Fitting a nanobody to a helical surface of a DUF2508 protein

A helical surface that mixes aromatic and aliphatic side chains with charged ones poses a double problem: a binder must cover the nonpolar parts without leaving polar groups cut off from water and unpaired. The target here, a DUF2508 domain-containing protein from Paenibacillus, presented such a surface.

Target sequence: MKLWKWEIGSKKERLQREAVEQDRLLLVEEIRKAHMEWEVAQRRFDYVVEKEQIDYAIFALEAAEKRFEMLLKQAKNLNISAKEVCAARSMEVSS

Starting nanobody: QVQLVESGGGLVQAGGSLRLSCAASRRSLRRFNKAWFRQAPGKEREFVAKIGYLLGDTTYGDSVKGRFTISRDNAEYLVYLQMDSLKPEDTAVYYCAASSDYFALDSPEDWKYWGQGTQVTVSS

Folding the sequences together gives this model.
């Protein structure tokens, strides 16, 4: 009975750890995408000169910043380090 | 031309305080993370503190935790380093740095833009 309890608890604990690790990996991938999108929006803002394009570029930049900021806050709540994000970036493959 | 300008350095007695300022002369640096590094003669540049643009989150080097505070003024594009309880070993040239990589850490090679530095001398 004690052995069966430990085997069941060990499997449940392993599945829980795997689910948490998968959520962290998904968040890291979303952060990498949001970081790239923010950089694109910053570049667009730096190069636009026409008034209506400037208005669009400002809105696009603000939207990208808010999404990136939101994801950074989620990462902080999960204690995901910048080192972990950097490691995922260097392991990035073409998608 | 991208430029960061430090100010506020000087001579101070041990136990004293100084506040350094870093101004970004170009708007393109506005959205970059900022950091302070320092370099004593004959030593490598040492990470002091950084502040994130989006969250305002701060990180400090172990040797300055509890004594130094990094902060910013978003309206004026200024970053400050408040240095309290100064010690002679804090004597160094202090550099403001900026990085376009939001995830730049405590290595000088992660930071692409540097000021000219301001001397801080702490006498015993």
């Amino acid at each position: 009975m004690k052995l069966w309890k430990w085997e069941i608890g060990s499997k449940k604990e392993r599945l829980q750890r795997e689910a948490v690790e998968q959520d962290r990996l998904l968040l890291v991938e979303e952060i990498r995408k949001a970081h790239m999108e923010w950089e694109v929006a910053q570049r667009r803002f730096d190069y636009v000169v026409e008034k209506e394009q400037i208005d669009y570029a400002i809105f696009a930049l603000e939207a990208a910043e808010k999404r990136f900021e939101m994801l950074l806050k989620q990462a902080k709540n999960l204690n995901i380090s910048a080192k972990e994000v950097c490691a995922a970036r260097s392991m990035e493959v073409s998608s | 031309q991208v430029q960061l300008v430090e100010s506020g350095g000087g001579l101070v007695q041990a136990g004293g305080s100084l506040r350094l300022s870093c101004a970004a002369s170009r708007r393109s640096l506005r959205r970059f993370n900022k950091a302070w590094f320092r370099q004593a003669p004959g030593k490598e540049r040492e990470f002091v503190a950084k502040i994130g643009y989006l969250l305002g989150d701060t990180t400090y080097g172990d040797s300055v935790k509890g004594r130094f505070t990094i902060s910013r003024d978003n309206a004026e594009y200024l970053v400050y380093l408040q240095m309290d309880s100064l010690k002679p070993e804090d004597t160094a040239v202090y550099y403001c740095a900026a990085s376009s990589d939001y995830f730049a850490l405590d290595s000088p090679e992660d930071w692409k833009y540097w000021g000219q530095g301001t001397q801080v001398t702490v006498s015993s």

All structures and binding effects described here were computed, not measured. Numbering is sequential along each chain rather than by an antibody scheme. Each step was compared with the baseline, the best design up to that point.

The first step, p.Phe103Met, replaced a CDR3 ring that lay against target Ile31, His35, Phe68, Leu72, Ala82, Val85 and Cys86. Predicted binding was reduced, and the nanobody could not be placed with confidence. Methionine is also hydrophobic, but its flexible chain probably filled this patch less well than a broad, rigid ring.

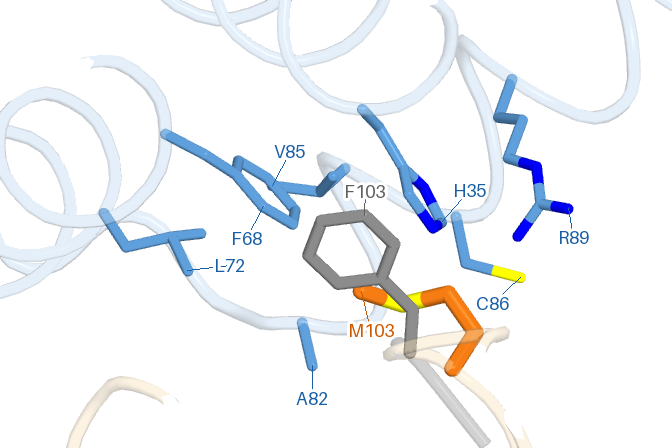
The p.Phe103Met substitution, with the old side chain in gray, the new one in orange, and target residues including His35, Phe68 and Val85 in blue. Throughout, dashed lines are the polar contacts of just the one model drawn; the description keeps to bonds found in a majority of the models.

The second step paired p.Phe103Val, at the same patch, with p.Leu105Ile, at a CDR3 residue lacking stable target contact. The pair underperformed in silico and gave no reliable binding geometry. Valine may have been too short to span the patch, although its effect was not isolated.

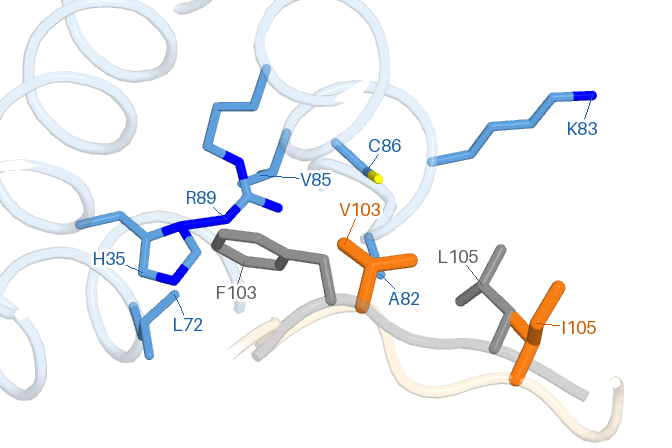
The p.Phe103Val and p.Leu105Ile substitutions, with target His35, Leu72, Lys83 and Val85.

The third step combined p.Leu55Ile, p.Asp101Trp and p.Phe103Leu. Leu55 in CDR2 had touched target Leu72 and Lys73, Asp101 in CDR3 had formed a salt bridge with target Arg89, and Phe103 had covered the nonpolar patch. Predicted binding was greatly reduced, with no dependable complex to inspect. Removing one ring while adding a bulky indole nearby may have spoiled the fit of CDR3.

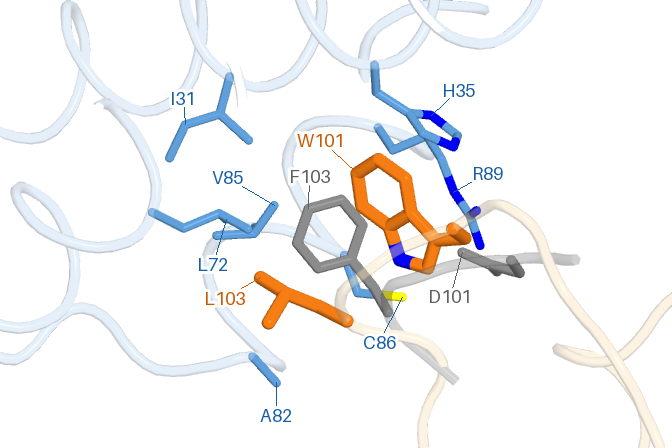
The p.Phe103Leu and p.Asp101Trp substitutions, with target Ile31, His35, Val85 and Arg89.

The fourth step made p.Leu55Ile alone, beside target Leu72 and Lys73. Predicted binding was essentially unchanged, so the starting design remained the baseline. Isoleucine kept both contacts, although binder Tyr53 lost its packing against target Trp38. This spot apparently accepted either branching pattern, suggesting that the preceding loss involved the CDR3 substitutions.

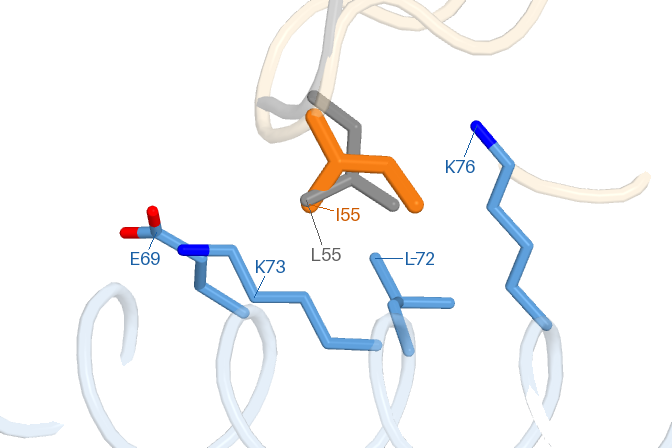
The p.Leu55Ile substitution, with target Glu69, Leu72, Lys73 and Lys76.

The fifth step joined p.Leu55Ile with p.Phe32Gln and p.Asp101Asn. Phe32 in CDR1 had only grazed target Gln42, while Asp101 had paired with target Arg89. The combination was predicted to improve binding and became the baseline. Gln32 still grazed Gln42, Ile55 kept its neighbors, and Asn101 traded the salt bridge for light contact with target His35 and Glu39. Tyr53 again lost its packing, but hydrogen bonds appeared from the binder's Arg31 backbone to target Gln42 and from Ser100 to target Glu39. These may have outweighed the losses, though no single substitution could be credited.

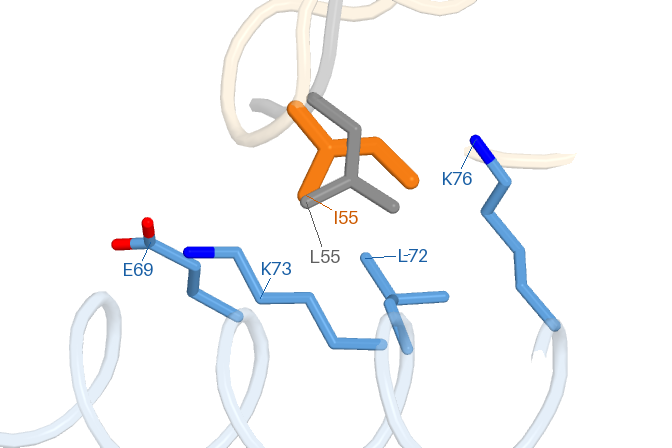
The p.Leu55Ile substitution from this combination, with target Leu72 and Lys73.

The sixth step, p.Leu54Tyr, changed a CDR2 leucine nestled among target Trp38, Glu65, Phe68, Glu69 and Leu72. It was computed to be strongly unfavorable, and the binding geometry became uncertain. A long, rigid phenol probably could not fit the space that suited leucine.

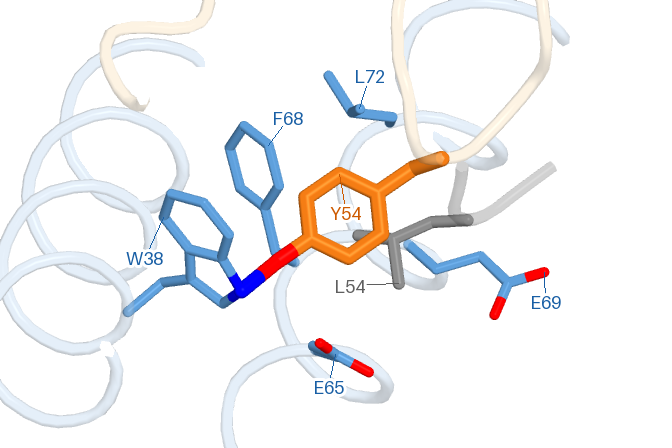
The p.Leu54Tyr substitution, with target Trp38, Glu65, Phe68, Glu69 and Leu72.

The seventh step introduced p.Ser99Thr and p.Leu105Glu at CDR3 positions with no persistent target contact. This design outperformed the baseline in silico and replaced it. Thr99 stayed off the target, and Glu105 just brushed target Lys83. Binder Gln32 gained a hydrogen bond to target Gln42, while Leu54 lost its packing on target Trp38. Charge attraction or a shift in loop shape may have helped, but the contacts did not settle which.

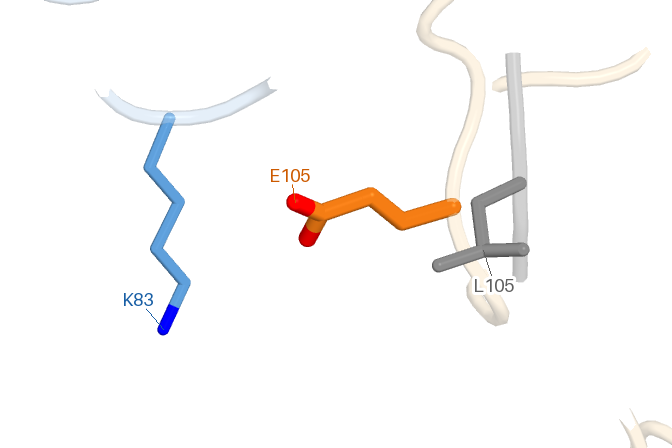
The p.Leu105Glu substitution, with target Lys83.

The eighth step combined p.Arg31Pro and p.Leu54Ala. Besides its backbone bond to target Gln42, Arg31 in CDR1 had rested on Leu61 and formed a salt bridge with Glu65; Leu54 had touched target Glu65, Phe68, Glu69 and Leu72. The pair was predicted to impair binding severely, and no trustworthy arrangement emerged. Proline lacks both the charge and a backbone NH, and alanine offers little packing surface, so either could have contributed.

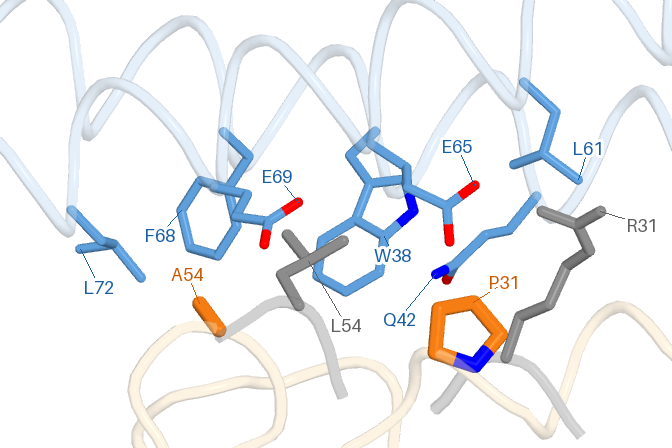
The p.Arg31Pro and p.Leu54Ala substitutions, with target Gln42, Leu61, Glu65 and Phe68.

The ninth step, p.Ser100Gln, lengthened a CDR3 residue that packed against and hydrogen-bonded to target Glu39, with its backbone bonded to His35. Predicted binding was reduced. Glutamine kept the backbone bond and packing but lost the hydrogen bond to Glu39. It bonded instead to target Gln42, which lost its bond to binder Gln32, so the longer side chain seemingly competed for a partner already in use.

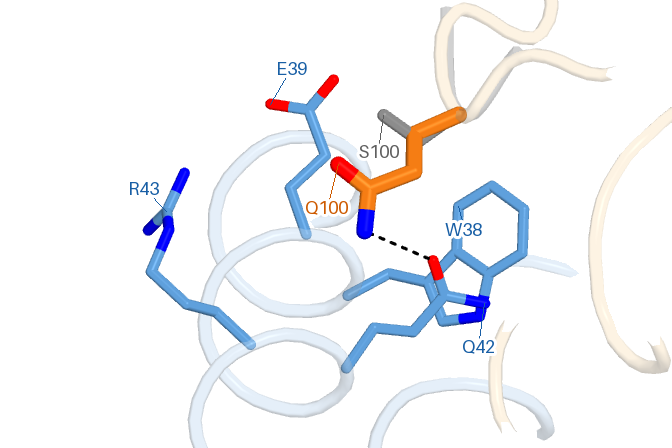
The p.Ser100Gln substitution, with target Trp38, Glu39, Gln42 and Arg43.

The tenth step made p.Arg26Tyr, where the CDR1 arginine had skimmed target Asp46, and p.Phe103Leu, at the nonpolar patch. The result was computed to be unfavorable. Tyr26 packed against Asp46 and binder Ser28 gained contacts, but Leu103 reached only target Ala82, Val85 and Cys86. Binder Gln32 also lost its bond to target Gln42, and Tyr102 its packing on target Trp38. Incomplete coverage of the patch was a plausible cause, though not an isolated one.

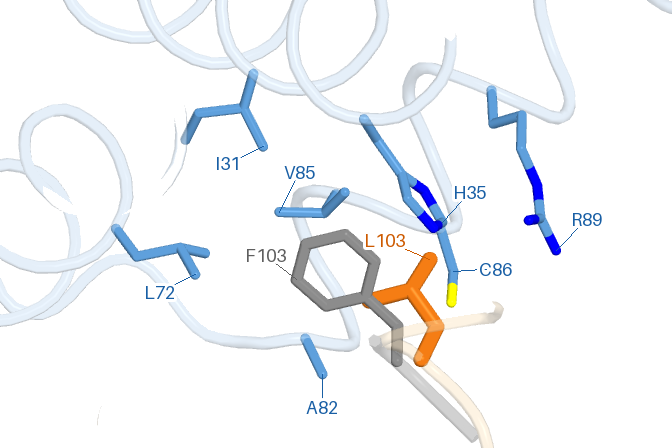
The p.Phe103Leu substitution, with target Ile31, Leu72, Ala82, Val85 and Cys86.

The eleventh step paired p.Arg26Thr, near target Asp46, with p.Tyr102Arg. Tyr102 in CDR3 had lain against target His35, Trp38, Phe68 and Leu72, with a backbone hydrogen bond to His35. The design underperformed by a wide margin in silico and could not be positioned reliably. Placing a charge in this largely aromatic environment was probably costly, though Thr26 may have contributed.

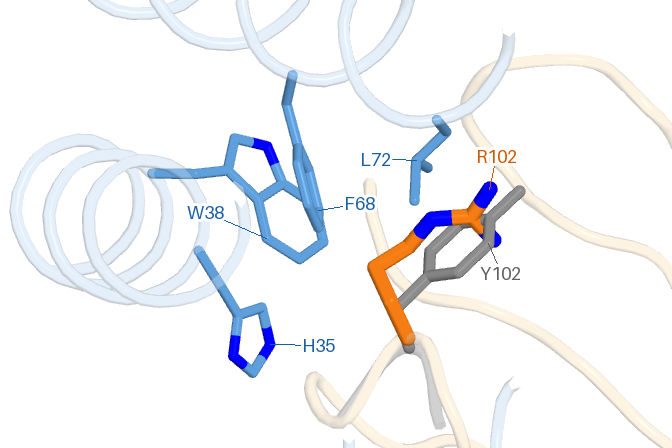
The p.Tyr102Arg substitution, with target His35, Trp38, Phe68 and Leu72.

The twelfth step combined p.Ser28Phe, p.Tyr53Asn and p.Leu54Tyr. Ser28 had hydrogen-bonded to target Asp46, Tyr53 had lightly touched target Trp38 and Glu65, and Leu54 had sat against the helix bearing target Phe68. Predicted binding was sharply reduced, leaving the new contacts undetermined. Tyr54 had already been unfavorable alone and might have sufficed to explain this.

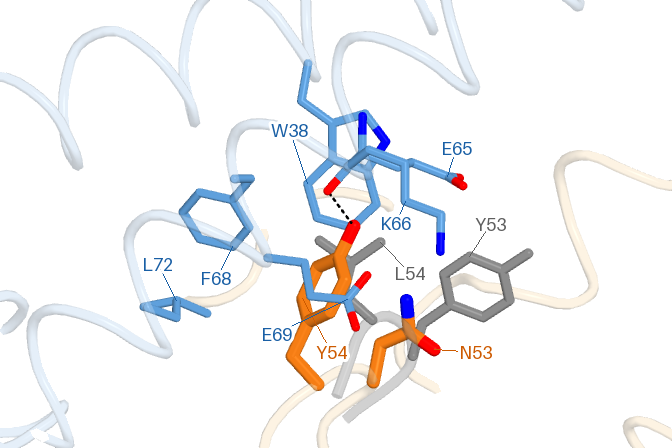
The p.Leu54Tyr and p.Tyr53Asn substitutions, with target Trp38, Glu65, Phe68 and Glu69.

The thirteenth step, p.Arg27Val, replaced a CDR1 arginine that lay on target Phe45 and hydrogen-bonded to its backbone. Predicted binding was about the same, and the baseline was kept. Valine preserved the packing without the hydrogen bond, while binder Arg31 gained a salt bridge to target Glu62, perhaps in compensation.

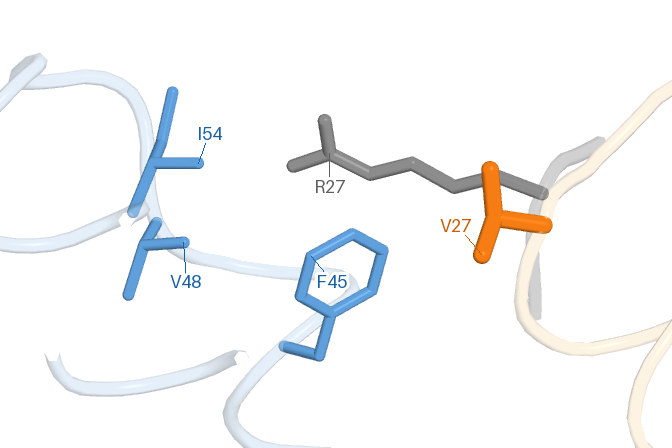
The p.Arg27Val substitution, with target Phe45, Val48 and Ile54.

The fourteenth step introduced p.Arg27Tyr, p.Leu54Phe and p.Ser100Tyr, at residues that had engaged target Phe45, the Phe68 helix, and His35 and Glu39, respectively. It was computed to be highly unfavorable, with no well-defined complex. The added rings may have crowded the interface, as suspected earlier at position 54, but their effects could not be separated.

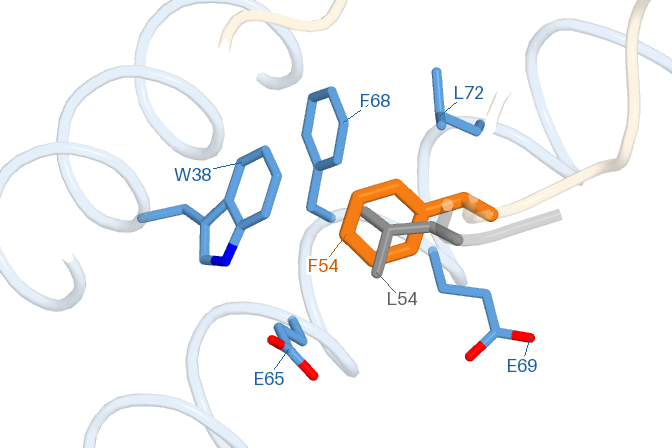
The p.Leu54Phe substitution, with target Trp38, Glu65, Phe68 and Leu72.

The fifteenth step, p.Ser100Glu, again changed the serine bonded to target His35 and Glu39. It was predicted to impair binding. Glutamate kept the backbone bond and packing but lost the hydrogen bond to Glu39, while binder Ser28 gained a backbone bond to target Asp46. Like charges may have repelled, but neutral glutamine had also underperformed, making the lost serine bond the likelier common cause.

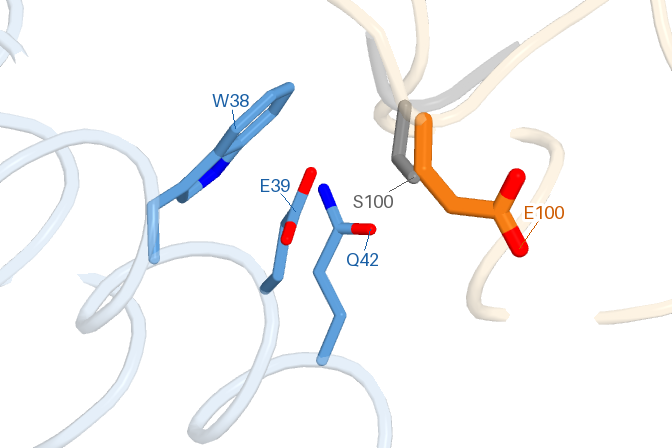
The p.Ser100Glu substitution, with target Trp38, Glu39 and Gln42.

The sixteenth step made p.Arg26Asn, p.Arg27Glu and p.Ser28Gly in the CDR1 stretch that contacted target Phe45 and Asp46. Predicted binding was greatly reduced. Asn26 and Glu27 made no lasting contact, and Gly28 only grazed target Gln42. Lost hydrogen bonds, a more negative charge near Asp46 and glycine's flexibility may together have released this edge.

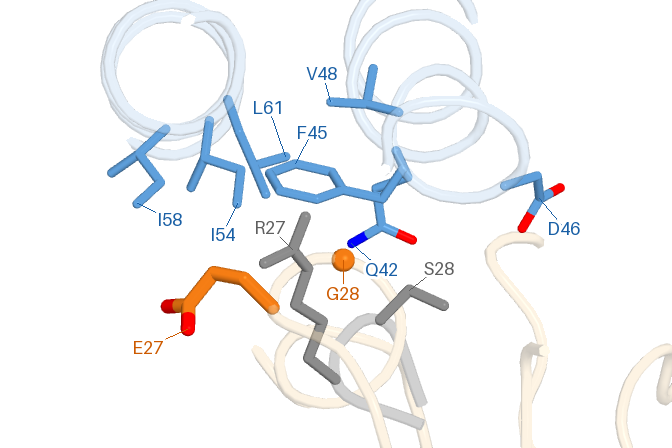
The p.Arg27Glu and p.Ser28Gly substitutions, with target Gln42, Phe45, Asp46 and Val48.

The seventeenth step, p.Gly52Thr, added a side chain at a CDR2 position without stable target contact. Predicted binding was improved, and this design became the baseline. Thr52 did not engage the target either, but binder Asp57 gained a salt bridge to target Lys76. Threonine restricts the backbone more than glycine does, so it may have steadied the loop in a useful shape.

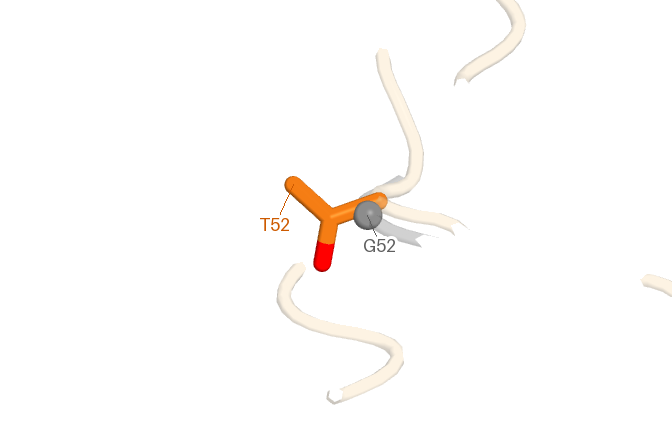
The p.Gly52Thr substitution, with no target residue near enough to be drawn.

The eighteenth step, p.Arg31Tyr, replaced an arginine that by then paired with target Glu62 and Glu65, alongside its Gln42 and Leu61 contacts. The design underperformed greatly in silico. Tyrosine kept the backbone bond and packed against target Phe45 and Leu61, and binder Ser28 gained packing on target Gln42, but the salt bridges vanished. Extra packing apparently could not replace a positive charge beside these glutamates.

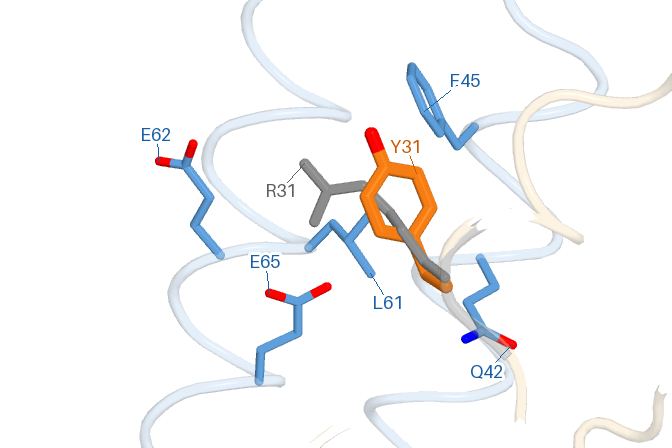
The p.Arg31Tyr substitution, with target Gln42, Phe45, Leu61, Glu62 and Glu65.

The nineteenth step, p.Tyr102Phe, removed the hydroxyl from the ring lying against target His35, Trp38, Phe68 and Leu72. It was computed to be unfavorable. Phenylalanine kept the same contacts, while binder Tyr53 gained packing on target Glu65 and Leu54 lost it on target Leu72. These small shifts did not clearly explain the result.

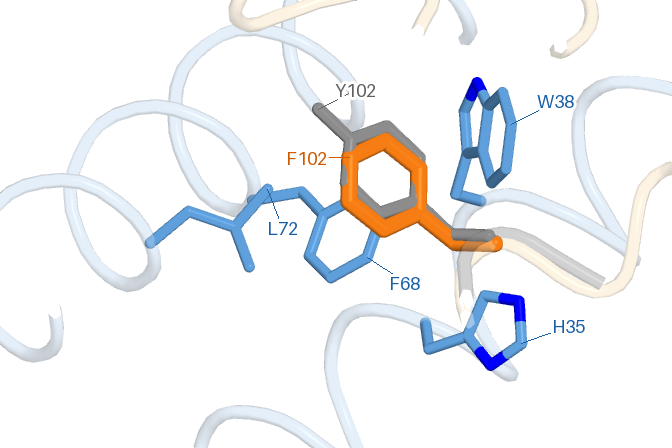
The p.Tyr102Phe substitution, with target His35, Trp38, Phe68 and Leu72.

The best design was therefore that of the seventeenth step, carrying p.Phe32Gln, p.Gly52Thr, p.Leu55Ile, p.Ser99Thr, p.Asp101Asn and p.Leu105Glu. It far outperformed the starting nanobody in silico, and its interface was predicted with moderate confidence.

Final nanobody: QVQLVESGGGLVQAGGSLRLSCAASRRSLRRQNKAWFRQAPGKEREFVAKITYLIGDTTYGDSVKGRFTISRDNAEYLVYLQMDSLKPEDTAVYYCAATSNYFAEDSPEDWKYWGQGTQVTVSS

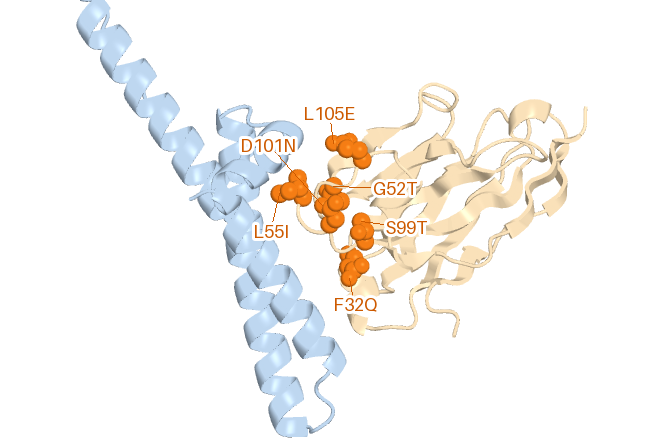
The final complex, with the target in pale blue, the binder in pale orange, and side chains that differ from the start as orange spheres.

Overall, the predictions favored a nonpolar core around target Phe68 and Leu72, built from binder Phe103, Tyr102 and Leu54, with either leucine or isoleucine at 55. Around it they favored matched polar groups: a positive Arg31 for target Glu62 and Glu65, a small hydroxyl at Ser100 for target Glu39, and a CDR1 stretch at 26 to 28 that stayed against target Phe45 and Asp46, with valine tolerated at 27. Predicted gains came from substitutions at or behind the rim, such as Thr52, and coincided with new links from binder Gln32 to target Gln42 and from binder Asp57 to target Lys76. The predictions argued against non-aromatic residues at 103, loss of the tyrosine at 102, a bulky ring at 54, longer side chains at 100 and removal of the charge at 31.